Client: The target is a lipoyl-binding domain-containing protein from Lactobacillales.

Target sequence: MQKEVLFPKLSEKIENGVVISLRKEIGEEIHKGEVLYEVETDKAVHEIESTDCGTVLEFKVEEGDTVTVGDVIGTIDEDGVDKNGCKN

Starting nanobody: EVQLVESGGGLVQAGGSLRLFCAASGFTVSSNHMAWLRQAPGKRREWVALILANGRTFYADSVKDRFTISRDNAKNTVSLQMNSLKPEDTAIYFCARALSPSYRLWGQGTQVTVSS

Predicted starting complex, target first:
Amino acid sequence: MQKEVLFPKLSEKIENGVVISLRKEIGEEIHKGEVLYEVETDKAVHEIESTDCGTVLEFKVEEGDTVTVGDVIGTIDEDGVDKNGCKN
Amino acid sequence: EVQLVESGGGLVQAGGSLRLFCAASGFTVSSNHMAWLRQAPGKRREWVALILANGRTFYADSVKDRFTISRDNAKNTVSLQMNSLKPEDTAIYFCARALSPSYRLWGQGTQVTVSS
């Protein structure tokens, strides 16, 4: 099953940020709690952790892009991955 | 120099089949993650299918069980077999190499048009 990864609401006052790094590669597995990407806001750099397990299929953003809450960051495929704690 | 050349597109009636080919030069297909993407008029380019260097394959939900990505290592090509085509499959199809974080498109693509 494929799942879109959305830029989350980090706090009440944060509406957007700038992507400063993508920590995984296309075709790489990610597990819950691993950092998928980093976003810089006016105040801080935020490490955004995956809430799901899967294989990274696509990034829809690049380093330097501005993202707004709810924007799609990328897509992961949950099928065929060792899902310790992900589907139980 | 790296080059990807797509071919095999055309006009086909709904329910029909097409096989797309991608000839690669400048690198070895079997050592890379390769993909097909497509772009319909007025829409964003979307990922369709991926084959990893180790041979594992992934498909967009919209094409699963209808499309098959494969490669021919001796000819250094990637193929996309498209069965049970629907009008919504109409798009320009691009062969791509996955060079994280993005898919790199070096060709002009091949047009697939599915009529009802």

Consultant: All the structures and binding outcomes here are computed predictions, not measurements.

Client: For the first trial, does Y59E+S100H raise, lower or preserve binding?

Consultant: It raises predicted binding. In CDR3, S100 rests against target E25 and hydrogen-bonds to the I26 backbone. H100 instead bonds to the backbone of target L22 and K24, and touches L22 and E25. Binder position 59 keeps its backbone bond to target Q2, while K64 loses a salt bridge to target D79 and P101 loses contact with target F59. Histidine's longer reach may help, but neither swap is tested alone. Both enter the working design.

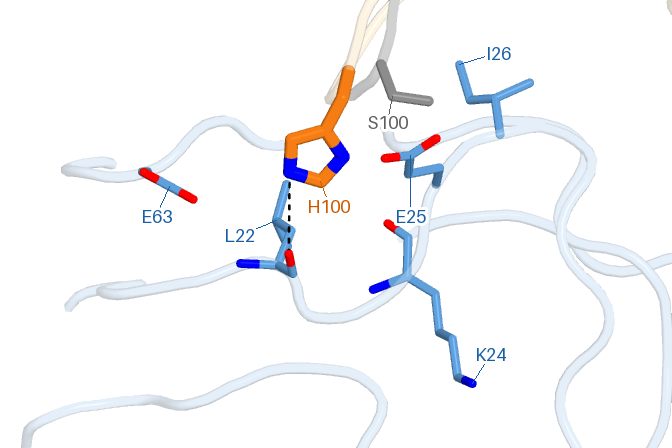
S100H is shown near target L22, K24, E25 and I26, with the old side chain gray, the new one orange and target residues blue. Here and below, any dashes link polar atoms that lie close in one sampled model; the text counts only contacts that most of the models share.

Client: Can S102K be regarded as beneficial for engaging the target?

Consultant: No, it is predicted to be highly detrimental. S102 in CDR3 only grazes target I26, yet with lysine the nanobody has no reliable modelled placement. That faint contact doesn't explain so large a loss. S102 stays.

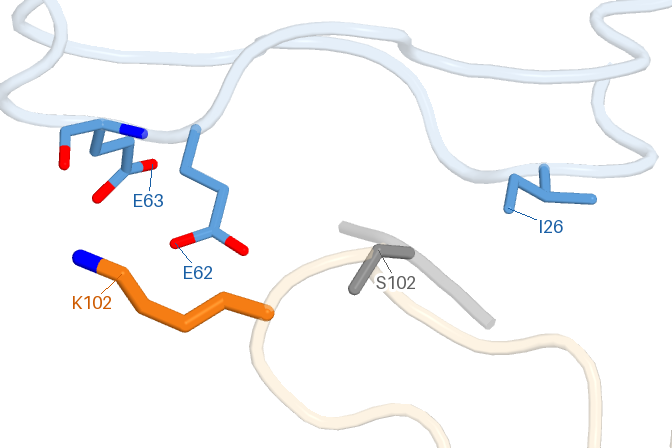
S102K is overlaid on the earlier design's pose, near target I26, E62 and E63.

Client: What's the binding verdict on Y103L?

Consultant: Unfavorable: much weaker predicted binding. Y103 in CDR3 lies against target I26 and E58 and hydrogen-bonds to the L57 backbone. Leucine has neither the ring nor the hydroxyl, which may be why no convincing complex emerges. The swap is dropped.

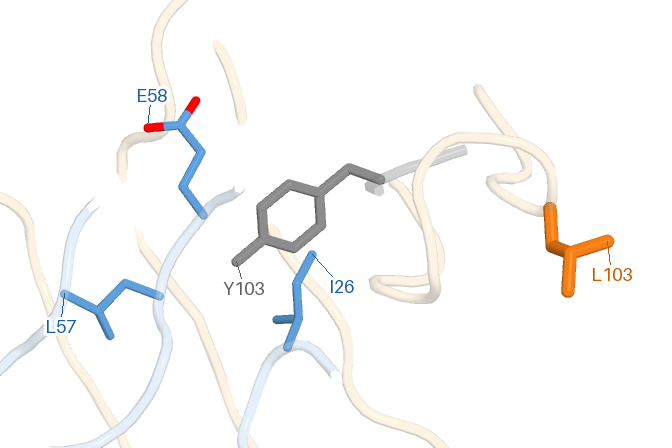
Y103L is overlaid on the earlier design's pose, beside target I26, L57 and E58.

Client: Does the Y103V variant outperform the working design?

Consultant: No, it is predicted to underperform badly, again without a dependable pose. Valine is shorter still and has no side-chain group to bond with target L57, so hydrophobicity alone seems insufficient here. Y103 stays.

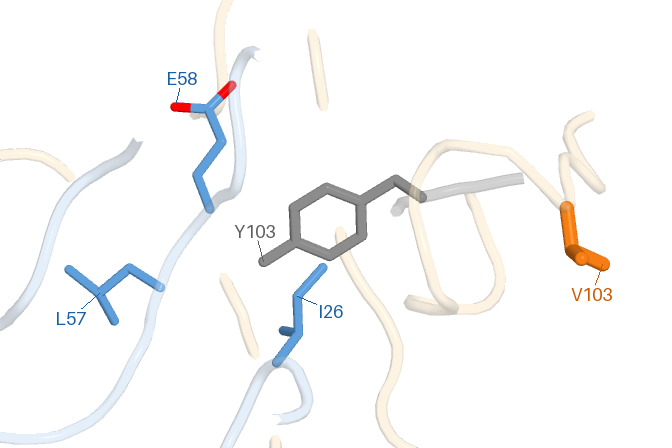
Y103V is placed on the earlier design's pose, with target I26, L57 and E58.

Client: Does H33N raise, lower or preserve binding?

Consultant: It raises computed binding. H33 in CDR1 merely brushes target I26 and G27, whereas N33 hydrogen-bonds to the I26 backbone. Binder L52 also settles against target G27. The smaller amide probably fits this stretch of backbone better than the ring does. H33N is carried forward.

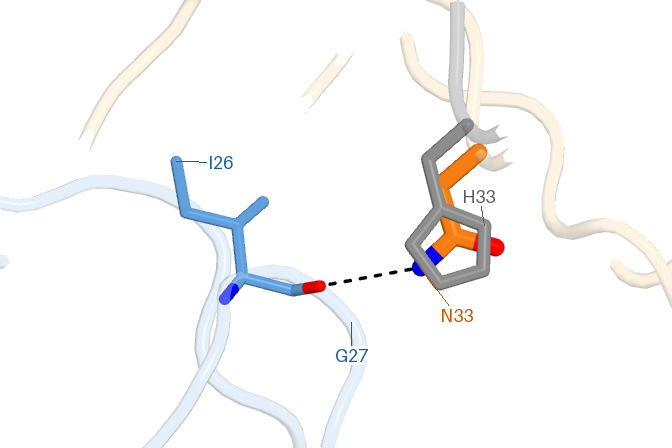
H33N is shown beside target I26 and G27.

Client: Can P101H be counted as beneficial?

Consultant: Yes, it is predicted to be beneficial. P101 in CDR3 touches only target L22. H101 reaches target L22, E25 and F59 and hydrogen-bonds to the K24 backbone, which proline's side chain cannot do. Its neighbor H100 gives up target L22 and K24 for a backbone-to-backbone bond with I26, and binder D61 gains a bond to the backbone of target Q2. The gain plausibly reflects this broader, rearranged set of contacts. P101H joins the working design.

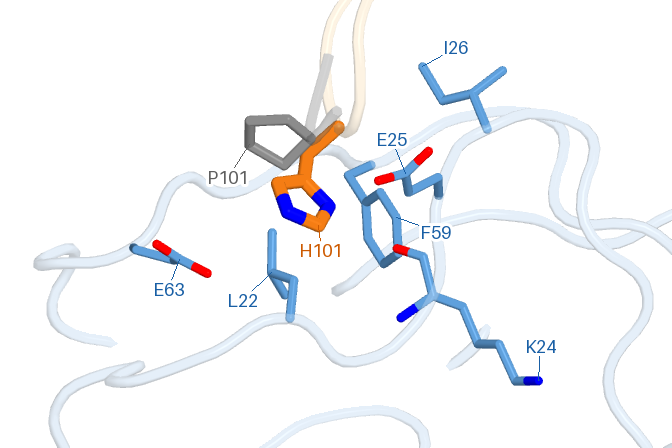
P101H is shown among target L22, K24, E25 and F59.

Client: What's the verdict on H100S?

Consultant: Indifferent: no real change in predicted binding. Returning to serine removes the side chain's hydrogen bond and packing with target E25, but the backbone bond to target I26 survives. With H101 present, position 100 seems to contribute mainly through its backbone. The working design keeps H100.

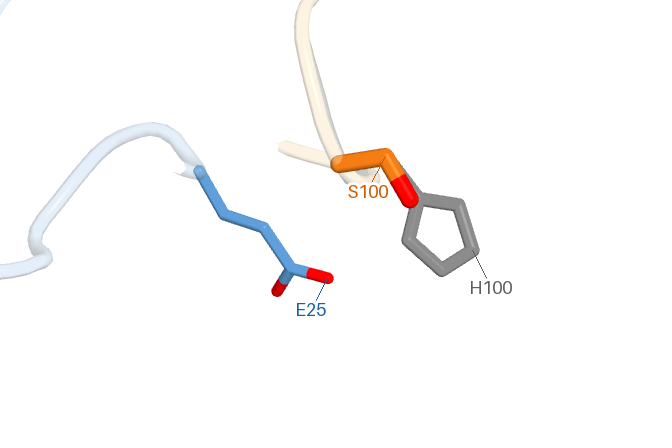
H100S is shown next to target E25.

Client: Does L52I+F58S outperform the working design at binding?

Consultant: No, it underperforms in the predictions. Both positions are in CDR2. I52 touches target G27 as leucine does. F58 spans T55, L57 and D77 on the target's strands, while S58 contacts only D77, though it adds a hydrogen bond there. Losing the ring's coverage is the likelier cause, but the swaps aren't separated. Neither is kept.

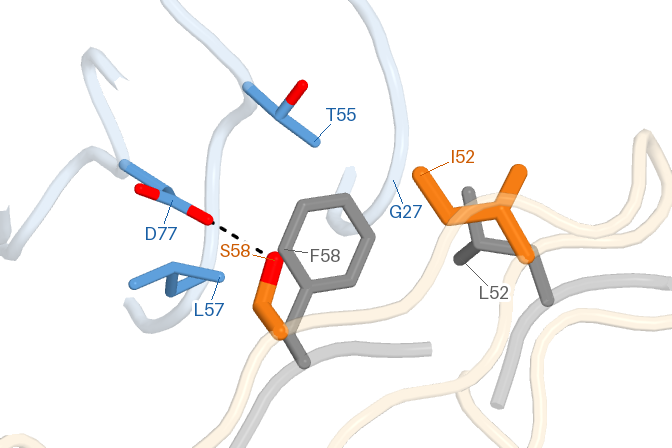
L52I+F58S is shown with target G27, T55, L57 and D77.

Client: Tell me whether L52D raises, lowers or preserves binding.

Consultant: It lowers predicted binding. L52 covers target G27, whereas D52 finds no lasting partner. The salt bridge from binder K64 to target D79, present again in the working design, also goes. Glycine leaves its backbone exposed, and a nonpolar side chain probably lies there more easily than a carboxylate, which prefers water. L52 stays.

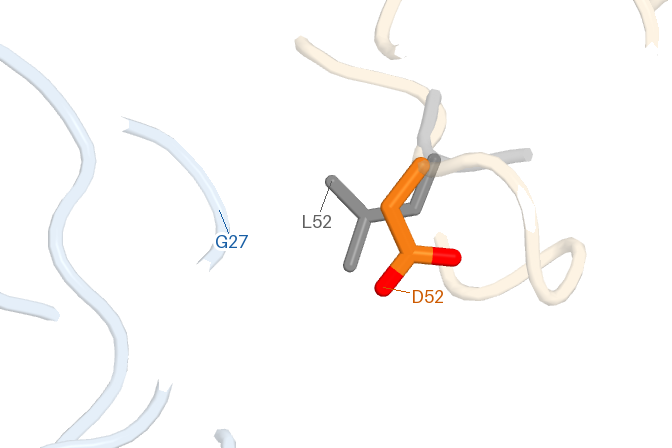
L52D is shown beside target G27.

Client: Can H100Y+Y103R be regarded as beneficial?

Consultant: No, the pair is predicted to be severely detrimental. Y100 spreads over target L22, E25, F59 and E63, bonding to E25 and E63, but lacks H100's backbone bond to target I26. R103 holds none of tyrosine's contacts. Binder W47 and L50 gain contacts, while D61, K64 and H101 lose some. The earlier swaps at 103 make Y103R the main suspect, though this trial doesn't isolate it. Both are dropped.

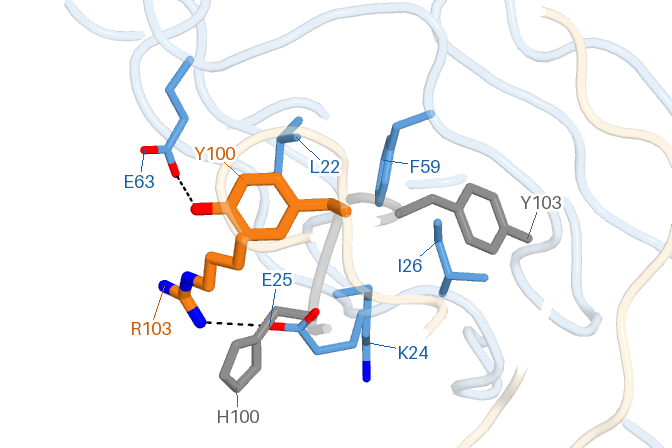
H100Y+Y103R is shown with the old binder laid onto the new pose, near target L22, E25, I26, F59 and E63.

Client: What's the binding verdict on F58P?

Consultant: Unfavorable: far weaker modelled binding. Proline retains target L57 but loses T55 and D77. Binder R56 leaves target E29 for T55, D77 and D79, while L52 comes off target G27 and D61 loses its bond to target Q2. The new polar contacts apparently cannot replace the aromatic ring, and proline may also distort the binder's backbone. F58 stays.

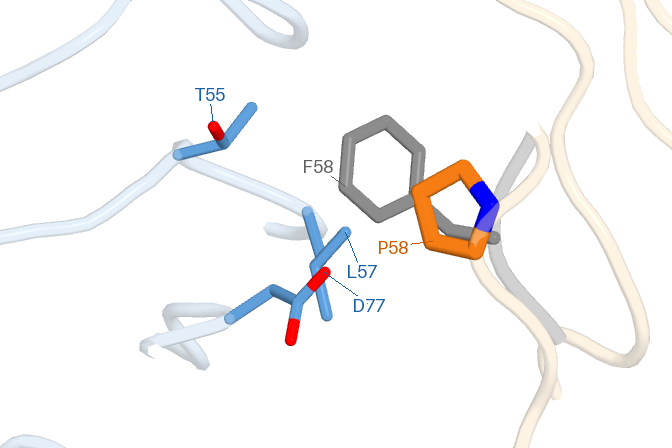
F58P is shown against target T55, L57 and D77.

Client: Does the L99E variant outperform the working design?

Consultant: Yes, it is predicted to outperform. Neither leucine nor glutamate at this CDR3 position makes a persistent contact with the target, so the contacts don't explain the gain. L99E is carried forward.

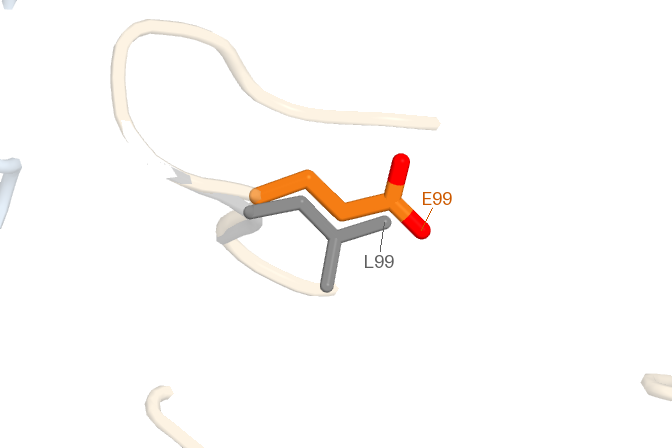
L99E is shown with no target residue close enough to draw.

Client: On this updated design, does Y103L raise, lower or preserve binding?

Consultant: It sharply lowers expected binding. Leucine still touches target I26, but the bond to the L57 backbone disappears. Binder L50 picks up target L57, and H101 loses its contact with target E25. Touching I26 is apparently not enough, and Y103 stays.

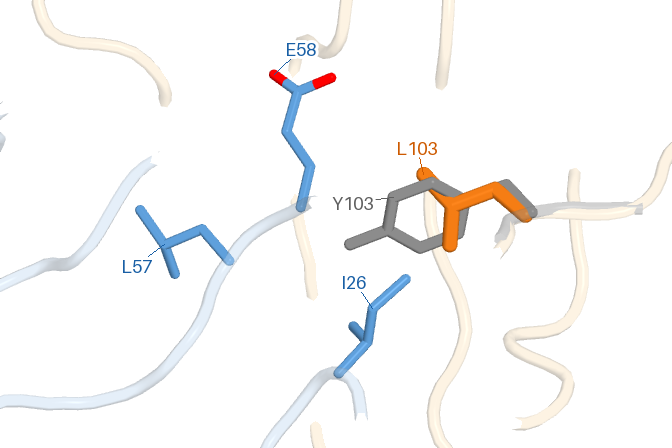
Y103L is shown beside target I26, L57 and E58.

Client: Can N33V+Y103F be considered beneficial?

Consultant: No, it is computed to be detrimental. V33 loses the bond to the target's I26 backbone and only skims that residue. F103 still lies on target I26 but has no hydroxyl to bond with L57. Binder L50 and H101 change contacts as in the previous trial. The loss is milder than with Y103L, suggesting that the ring itself has value, though the cost can't be divided between the two swaps. Neither is kept.

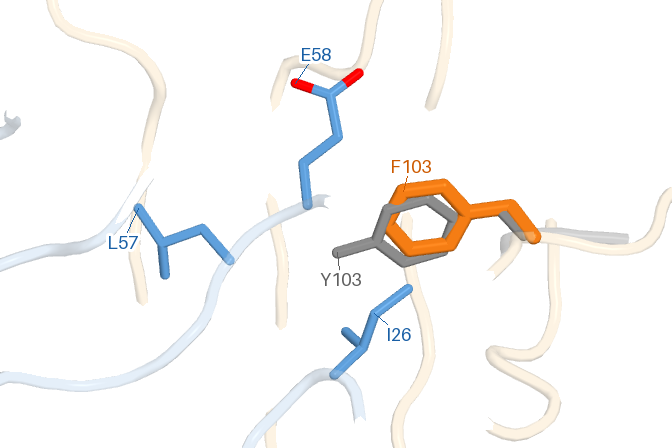
Y103F is shown with target I26, L57 and E58.

Client: What's the verdict on Y103P?

Consultant: Unfavorable: much weaker predicted binding. Proline scarcely reaches target I26 and makes no bond to L57. Binder L50 again gains contact with target L57, which apparently cannot make up for the missing ring and hydroxyl. Tyrosine remains.

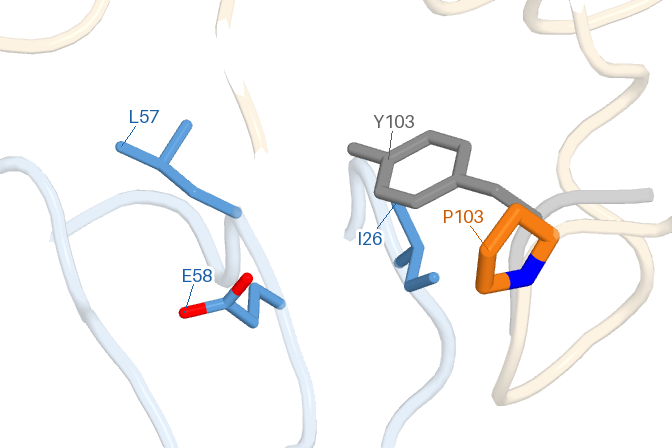
Y103P is shown near target I26, L57 and E58.

Client: Does H100R+S102L outperform the working design?

Consultant: No, they are predicted to perform alike. R100 replaces histidine's hydrogen bond to target E25 with a salt bridge, keeping the packing there and the backbone bond to I26. L102, like serine, only grazes target I26, and it also brushes E62. This fits a tolerant position 100, although the swaps could offset each other. Neither is adopted.

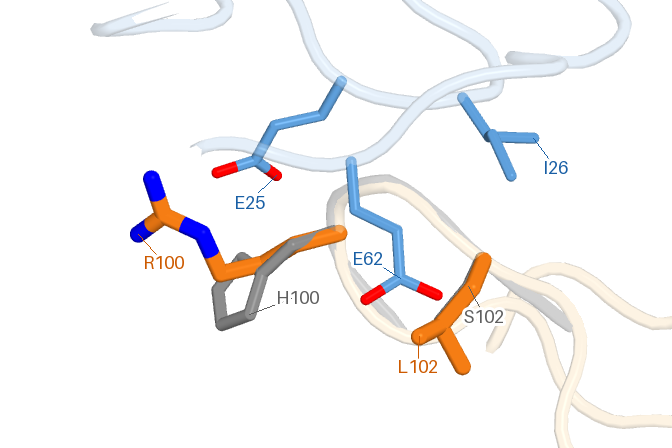
H100R+S102L is shown with target E25, I26 and E62.

Client: Which design is best overall?

Consultant: The one carrying H33N+Y59E+L99E+S100H+P101H. It is predicted to bind far better than the starting nanobody, and its interface is modelled with confidence.

Final sequence: EVQLVESGGGLVQAGGSLRLFCAASGFTVSSNNMAWLRQAPGKRREWVALILANGRTFEADSVKDRFTISRDNAKNTVSLQMNSLKPEDTAIYFCARAEHHSYRLWGQGTQVTVSS

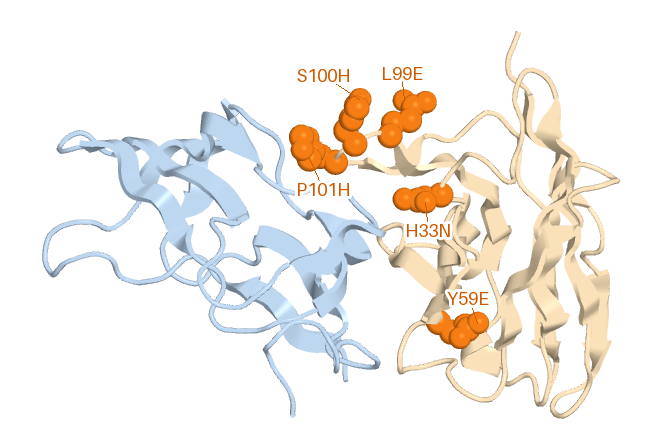
The whole final complex is shown with the target pale blue, the binder pale orange and the side chains that differ from the start as orange spheres.

Client: What does this target want from a binder?

Consultant: The predictions favor side chains that hydrogen-bond to the target's exposed backbone: asparagine at binder position 33 for target I26, histidine at 101 for target L22 and K24, and tyrosine at 103 for target L57. They also favor nonpolar cover, with Y103's ring on target I26, F58's ring across target T55, L57 and D77, and L52 over target G27. In the framework, W47 and D61 meet target Q2 and K64 pairs with target D79, though no swap tests them.

Binder position 100 appears more forgiving, as histidine, serine and arginine all keep its backbone bond to target I26. Glutamate is preferred to leucine at 99, for no reason visible in the contacts.

The predictions argue against replacing binder Y103, especially with a nonaromatic residue, and against proline or probably serine at 58, aspartate at 52 and lysine at 102. They favor keeping the aromatic residues at 58 and 103 even when a variant offers new contacts elsewhere.